The surface that this binder covers on elongation factor 1-delta has two main parts: a helix rich in arginine and lysine, with a tyrosine among them, and a neighboring set of strands. The binder, a 68-residue helical minibinder, meets it with its first and third helices.

Target sequence: PMRQVEPPKKVAAAAAVYDEDDDIDLFGSDEEDDKEAARLREERLRQYAEKKAKKPALVAKSSILLDVKPWDDETDMAQLEACVRSVQLDGLTWGASKLVPVGYGIRKLQIQCVVEDDKVGTDMLEEEITKFEEHVQSVDIAAFNKI

Starting binder sequence: NDELEDHFIAFILASPWYSDKEFAYYYDKLKNLLKENGDSEEAKDLLEFLEEMFGDEIEEVRKRLAAQ

Predicted starting complex, target first:
């Protein structure tokens, strides 16, 4: 399997030490940067898809963001990610990922991929990933964009 | 063919997280990859898309880096 671009370092889950229900007014927080990055990413994907629609030689693909959740806080998230990335399907390419806190010391893996529409479906991804029953509790589609 | 587009999409997905130095580095790396495959109609299309989508941004990034 081919390794894609290394994930960015701007995941700041550990920086949320004082973020309870008190003063959460943290201008320039990593959470705000992540939301802006997600918005920009979707805008750029839409621009690309529009240009691609005018070029019939390119293959129809979709960008999918998956939320992969472990069983508990003791799950080895590095192994969980390795399991997910070990899924090899014709027409599937893995992209960037990050760990996102979901409470109680538990983190989910948020990972993007690109699939060829005629070869790989979301059902196939969910089925393959949930086979790693030792690490993976569930898989959800967090975002889906045709490109 | 799909490998070239996969690299292009990877740049799109990661680019909002890049610093100026990273953006210029990966932009140039992608551009060179596409040029190396320049006989392909896919590579020609992707080079056009790259310039149309990111040409103004790479110019601004390079200005900022040169001003440091």
């Amino acid at each position: 399997p081919m390794r894609q671009v290394e994930p960015p370092k701007k995941v700041a889950a550990a920086a949320a030490v004082y973020d309870e229900d008190d003063d959460i007014d943290l201008f320039g927080s990593d959470e705000e940067d992540d939301k802006e990055a997600a918005r920009l990413r979707e805008e750029r994907l839409r621009q690309y898809a529009e240009k691609k629609a005018k070029k019939p030689a390119l293959v129809a693909k979709s960008s999918i963001l998956l939320d992969v959740k472990p069983w508990d806080d003791e799950t080895d998230m590095a192994q969980l990610e390795a399991c997910v990335r070990s899924v090899q399907l014709d027409g599937l390419t893995w992209g960037a990922s990050k760990l996102v806190p979901v409470g109680y010391g538990i983190r989910k893996l948020q990972i993007q991929c690109v699939v060829e529409d005629d070869k790989v479906g979301t059902d196939m991804l969910e089925e393959e990933i949930t086979k790693f029953e030792e690490h993976v509790q569930s898989v959800d589609i967090a975002a889906f964009n045709k490109i | 063919n799909d490998e070239l587009e996969d690299h292009f999409i990877a740049f799109i997905l990661a680019s909002p997280w890049y610093s100026d130095k990273e953006f210029a580095y990966y932009y140039d790396k992608l551009k060179n990859l596409l040029k190396e495959n320049g006989d392909s109609e896919e590579a020609k299309d992707l080079l056009e898309f790259l310039e149309e989508m990111f040409g103004d941004e790479i110019e601004e990034v390079r200005k900022r880096l040169a001003a440091q």

All structures and outcomes here come from computed predictions of the interface, and none has been checked by experiment. Each design is made from, and compared with, the best one so far, called the reference.

What happens with E to D at position 3 and L to F at position 46? The binder's E3, in a loop, only grazes target M2, while L46, in the third helix, rests against target Y48.

The design ranks better and becomes the reference. D3 forms a salt bridge with target K61, and F46 keeps the contact with Y48. Either the added charge pair or the broader aromatic surface could be responsible.

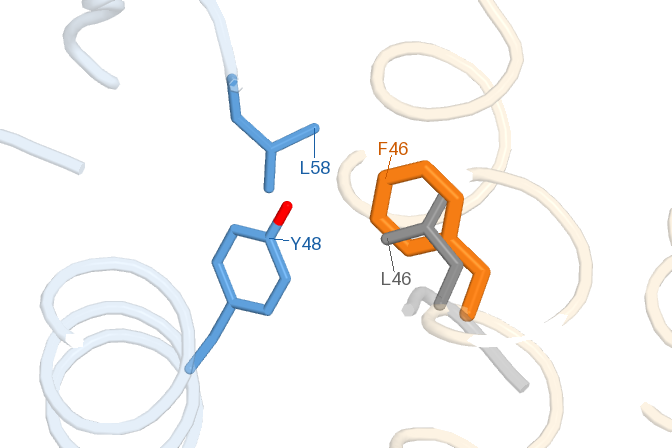
L to F at position 46 beside target Y48 and L58, with the old side chain in gray, the new one in orange and target residues in blue. Each close-up shows one of several predicted models, with close polar atoms joined by dashes; only those that persist from model to model count as bonds in the text.

How does E to L at position 5 fare? In the first helix, E5 hydrogen-bonds to target Y48 and forms salt bridges with target K52 and K61.

This design is predicted to bind far more weakly, and it cannot be placed reliably on the target. Leucine offers neither a charge nor a side-chain hydrogen bond, so the loss of that polar network is the likely cause.

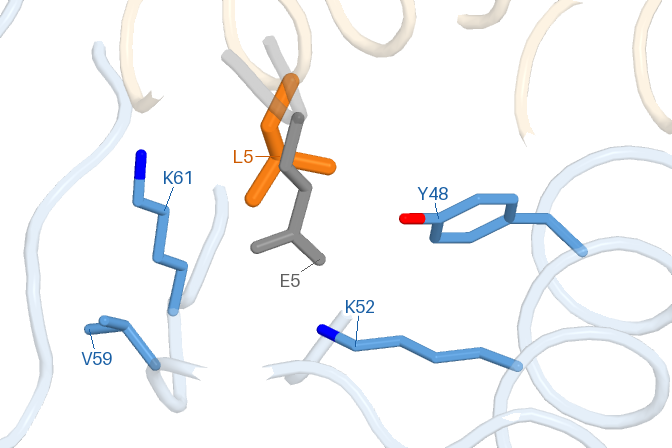
E to L at position 5, with target Y48, K52, V59 and K61.

And D to I at position 6, one step along the helix? The aspartate pairs with target K61 and hydrogen-bonds to target T93.

It ranks far worse, and no dependable complex emerges. Isoleucine can make neither interaction, which suggests that the carboxylate helps fasten this end of the helix to the target's strands.

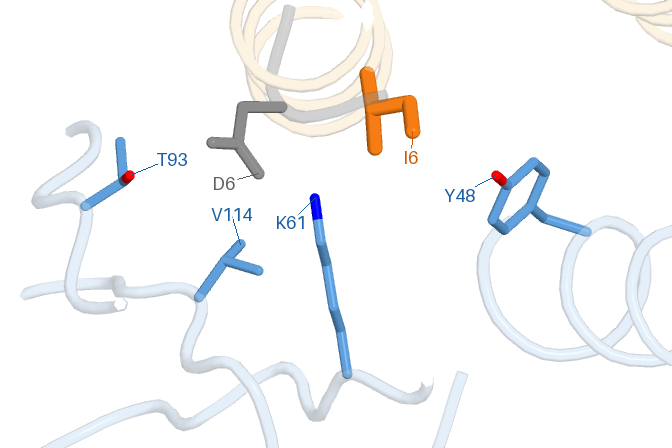
D to I at position 6, laid onto the earlier design's pose, with target Y48, K61, T93 and V114.

What does P to Q at position 16 do? The proline, near the end of the first helix, nestles against target A37, L40 and R41.

The design underperforms in silico by a wide margin, and its position on the target is uncertain. Proline's compact ring may supply both a close fit and a backbone constraint that flexible glutamine lacks.

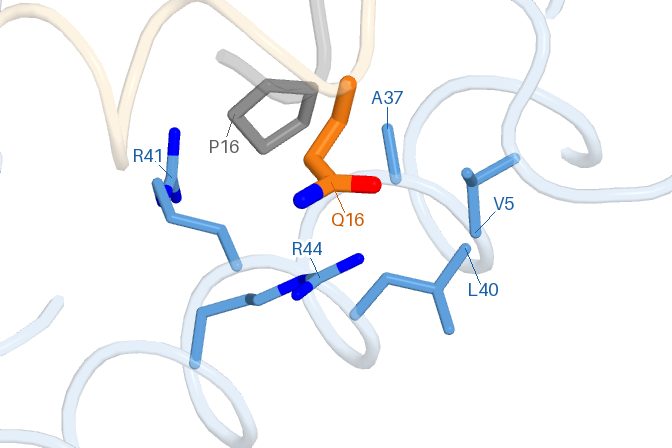
P to Q at position 16, near target A37, L40, R41 and R44.

What follows from two loop substitutions, D to W at position 3 and Y to E at position 18? D3 has its salt bridge with target K61, whereas Y18 has no consistent partner on the target.

Predicted binding is far weaker, with no trustworthy pose to inspect. Tryptophan cannot keep the salt bridge, but its bulk or the new charge at position 18 could matter as well.

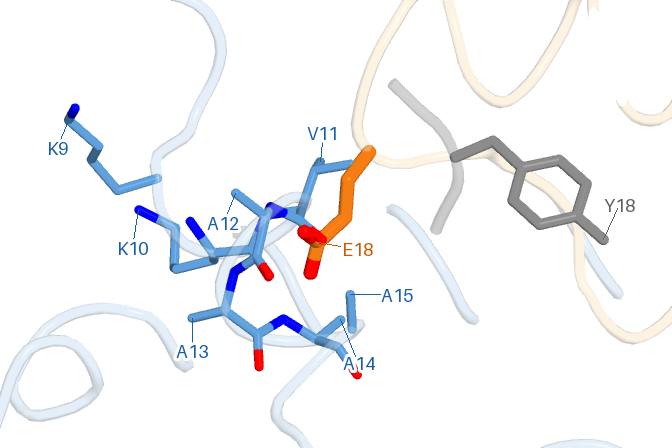
Y to E at position 18, laid onto the earlier design's pose, with target K9 through A15.

How about L to I at position 13 together with F to D at position 49? L13 touches target R41, L45, S63 and Q112, with backbone hydrogen bonds to R41 and Q112. F49, in the third helix, lies against target Y48, K51 and K55.

The pair ranks far worse, and the binder finds no clear placement. Isoleucine branches close to the backbone and may sit awkwardly in the helix, while aspartate removes an aromatic surface. Their effects cannot be separated.

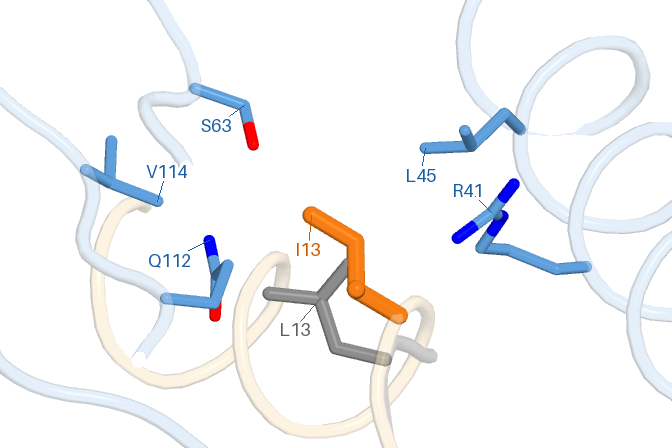
L to I at position 13, among target R41, L45, S63, Q112 and V114.

What if the only substitution is L to A at position 13? This trims the side chain that reaches target R41, L45, S63 and Q112 to a methyl group.

The design is predicted to bind far more tightly and takes over as the reference. A13 keeps only the backbone hydrogen bond to Q112, and binder M53 loses its contact with target K51. The contacts do not explain the gain, though a small residue that favors helices may let the binder settle with less strain.

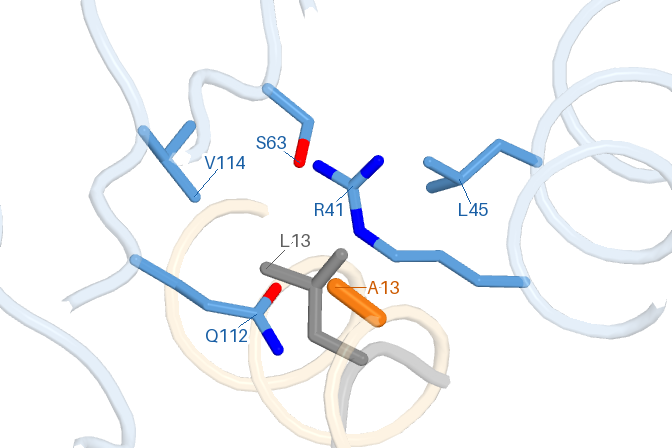
L to A at position 13, with target R41, L45, S63, Q112 and V114.

Where do A to Q at position 13 and W to Y at position 17 lead? A13 has its backbone bond to target Q112. W17, at the end of the first helix, hydrogen-bonds to target D34 and contacts target A37, A38, R41 and K98.

This design greatly underperforms the reference in silico. The binder shifts, with Q13 against target R41 and L45 and Y17 retaining only A37. Binder E48 gains a salt bridge to target K55, and binder M53 again touches target K51. Crowding at position 13, the smaller ring at position 17, or both may outweigh these additions.

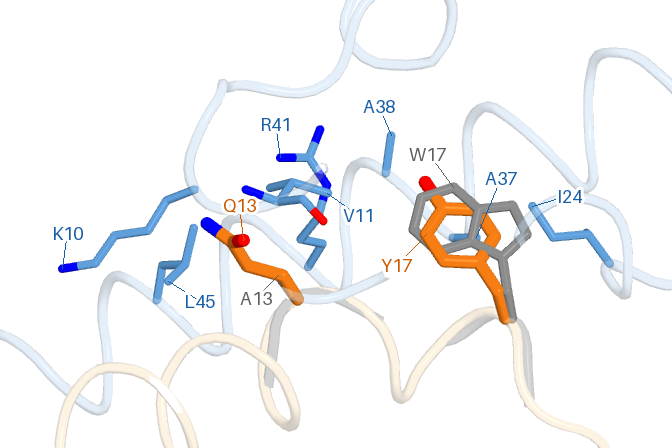
W to Y at position 17 and A to Q at position 13, with the old binder laid onto the new pose near target A37, A38, R41 and L45.

What is the effect of E to Q at position 5 with E to K at position 52? Binder E5 engages target Y48, K52 and K61, and binder E52, in the third helix, pairs with target K51.

The design ranks far worse and yields no reliable arrangement. Glutamine has roughly glutamate's shape without its charge, and the new lysine could repel K51. Poorer charge matching is plausible, though neither substitution can be blamed individually.

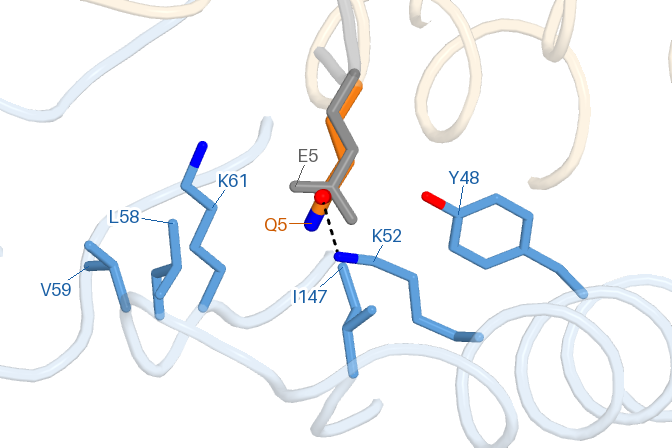
E to Q at position 5, with target residues including Y48, K52 and K61.

How does the binder respond to F to D at position 8? This first-helix phenylalanine leans on target Y48.

It is predicted to bind far more weakly, and its pose is unresolved. A short, charged aspartate probably cannot replace the nonpolar cover that the ring gives the tyrosine.

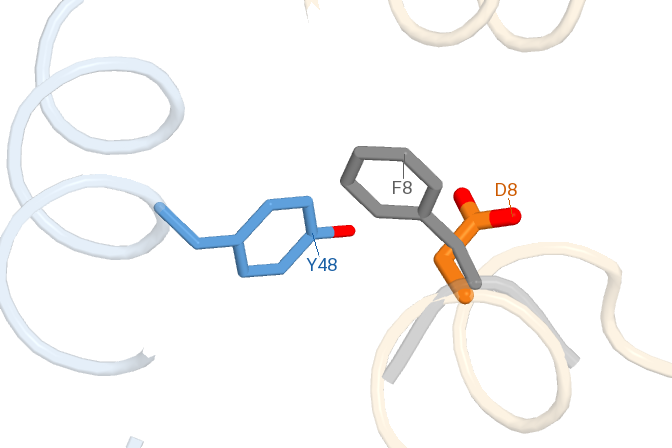
F to D at position 8, beside target Y48.

What comes of A to Q at position 14 plus M to Y at position 53? A14, in the first helix, just brushes target A96 and Q112, while M53 lies along target R44, Q47 and Y48.

The result ranks far worse. In an altered pose, Q14 meets A96 and Y53 keeps only Q47. Binder A13 loses its bond to target Q112, and binder W17 loses touch with target K98. Either larger side chain might be pushing the binder out of place.

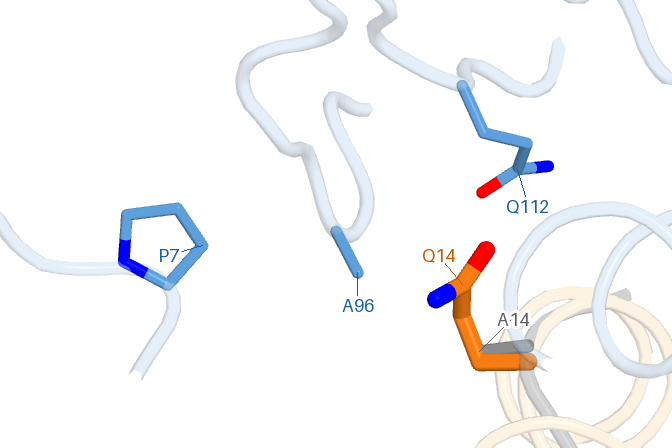
A to Q at position 14, with target P7, A96 and Q112.

And what of A to V at position 10 with F to Y at position 49? A10, in the first helix, scarcely reaches target V114, and F49 contacts target Y48, K51 and K55.

This design outperforms the reference in silico, and both substitutions are carried forward. The binder repositions, bringing V10 against target G95, while Y49 stays on Y48 and K51. Valine may fill space over the strand, and tyrosine keeps an aromatic ring while adding a polar tip, so either could help.

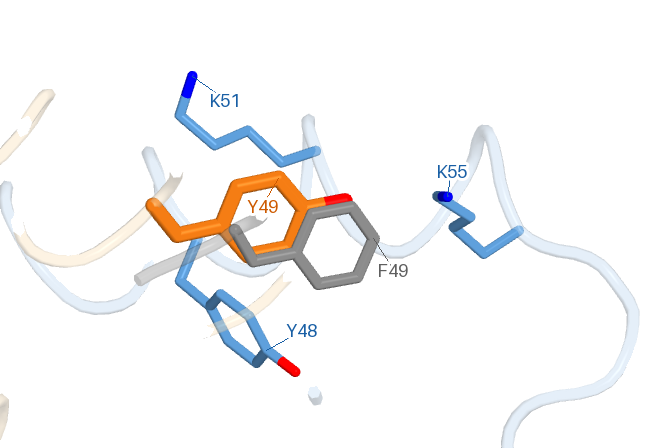
F to Y at position 49, with target Y48, K51 and K55.

Does E to D at position 52 change the picture? The glutamate forms a salt bridge with target K51.

The design ranks about the same, so the reference keeps E52. D52 makes the same salt bridge, although binder E5 no longer nestles against target K52. The flexible target K51 can probably reach an acid of either length.

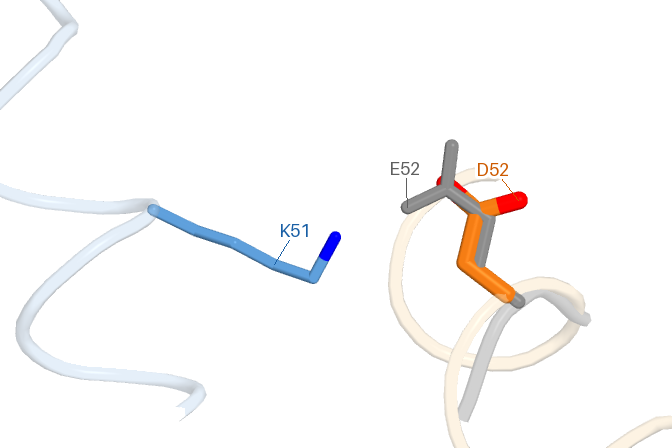
E to D at position 52, beside target K51.

What does A to R at position 13 bring? The alanine's contact is its backbone hydrogen bond to target Q112.

Binding is predicted to be far weaker, and no convincing complex forms in the model. A long, positive side chain may both crowd this site and repel target R41, consistent with alanine ranking above every larger residue tried here.

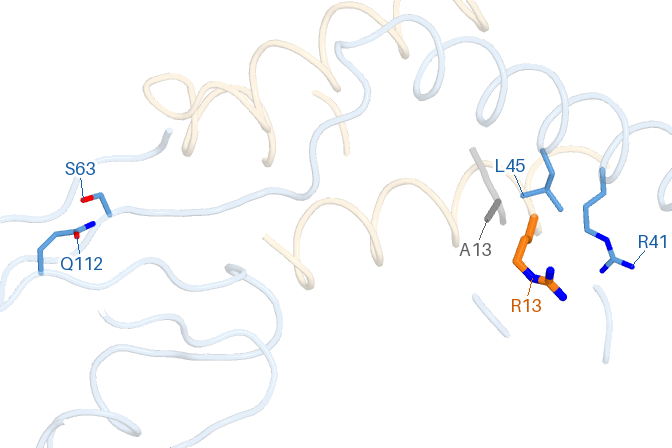
A to R at position 13, among target R41, L45, S63 and Q112.

How does V to G at position 10 compare? It removes the side chain that rests on target G95.

Predicted binding is essentially unchanged, and V10 stays in the reference. G10 only skims target Q112 and V114. Binder A13 trades its backbone bond for contacts with target R41 and Q112, binder W17 gains target L65 but loses its bond to D34, and binder E5 loses its packing against target K52. Valine thus seems dispensable, which hints, without proving, that Y49 drives the earlier gain.

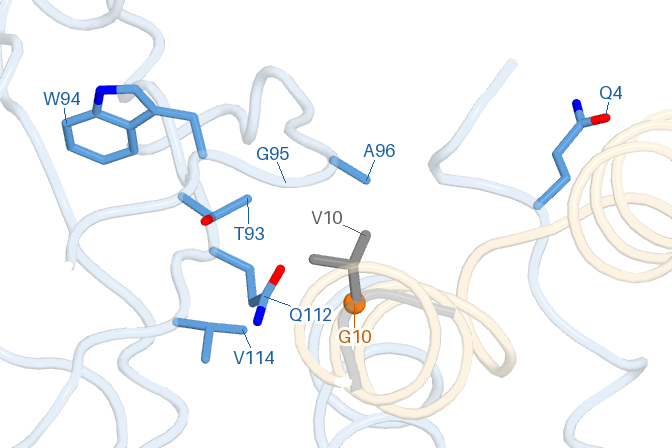
V to G at position 10, with target residues including G95, Q112 and V114.

What happens with W to F at position 17 and D to E at position 45? W17 now touches target P1, M2, A37, A38, R41 and K98 and hydrogen-bonds to D34. Binder D45, in the third helix, pairs with target K55.

The design ranks worse and is set aside. E45 keeps the salt bridge, but F17 holds only A37, A38 and R41. Binder A13 loses its backbone bond while gaining contact with target R41, L45 and Q112. The smaller ring is a plausible cause, though it is never tested alone.

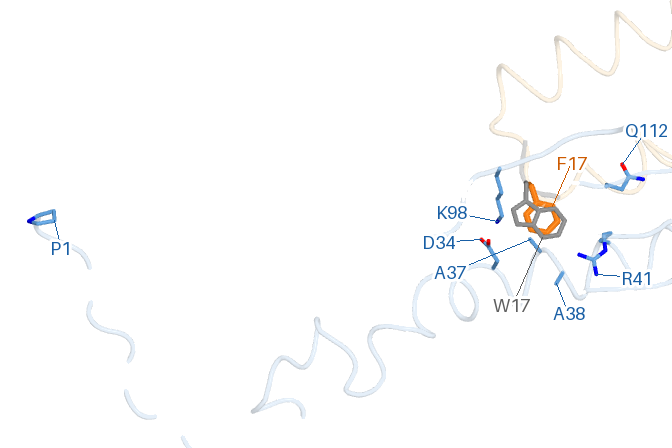
W to F at position 17, with target residues including D34, A37, A38, R41 and K98.

The best design overall therefore carries E to D at position 3, A to V at position 10, L to A at position 13, L to F at position 46 and F to Y at position 49. It ranks far better than the start, and its interface is predicted with confidence.

Final binder sequence: NDDLEDHFIVFIAASPWYSDKEFAYYYDKLKNLLKENGDSEEAKDFLEYLEEMFGDEIEEVRKRLAAQ

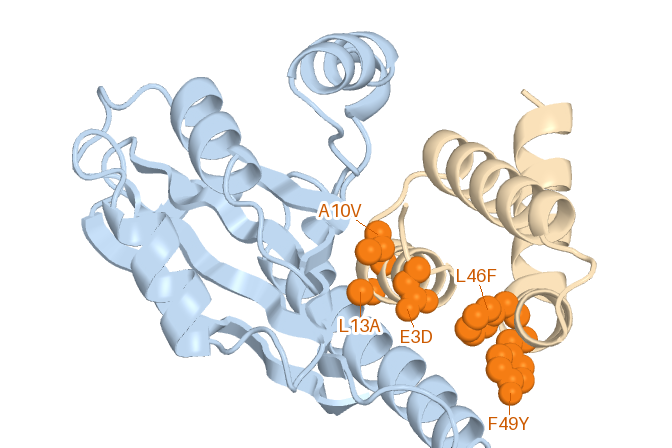
The whole final complex, with the target in pale blue, the binder in pale orange and side chains that differ from the start as orange spheres.

Against this target, the predictions favor acidic side chains facing the lysines. Binder E5 and D6, both paired with target K61, have the clearest support, while position 52 accepts either acid opposite target K51. Around target Y48 they favor aromatic cover, most clearly from binder F8, with F46 and Y49 supported only as parts of paired substitutions.

Along the binder's first helix, the predictions favor a small alanine at position 13, proline at position 16 and probably tryptophan at position 17, while position 10 tolerates valine or glycine. The changes to avoid are removing the charge at position 5 or 6, replacing the ring at position 8 or 16 with a polar side chain, and putting a long side chain at position 13.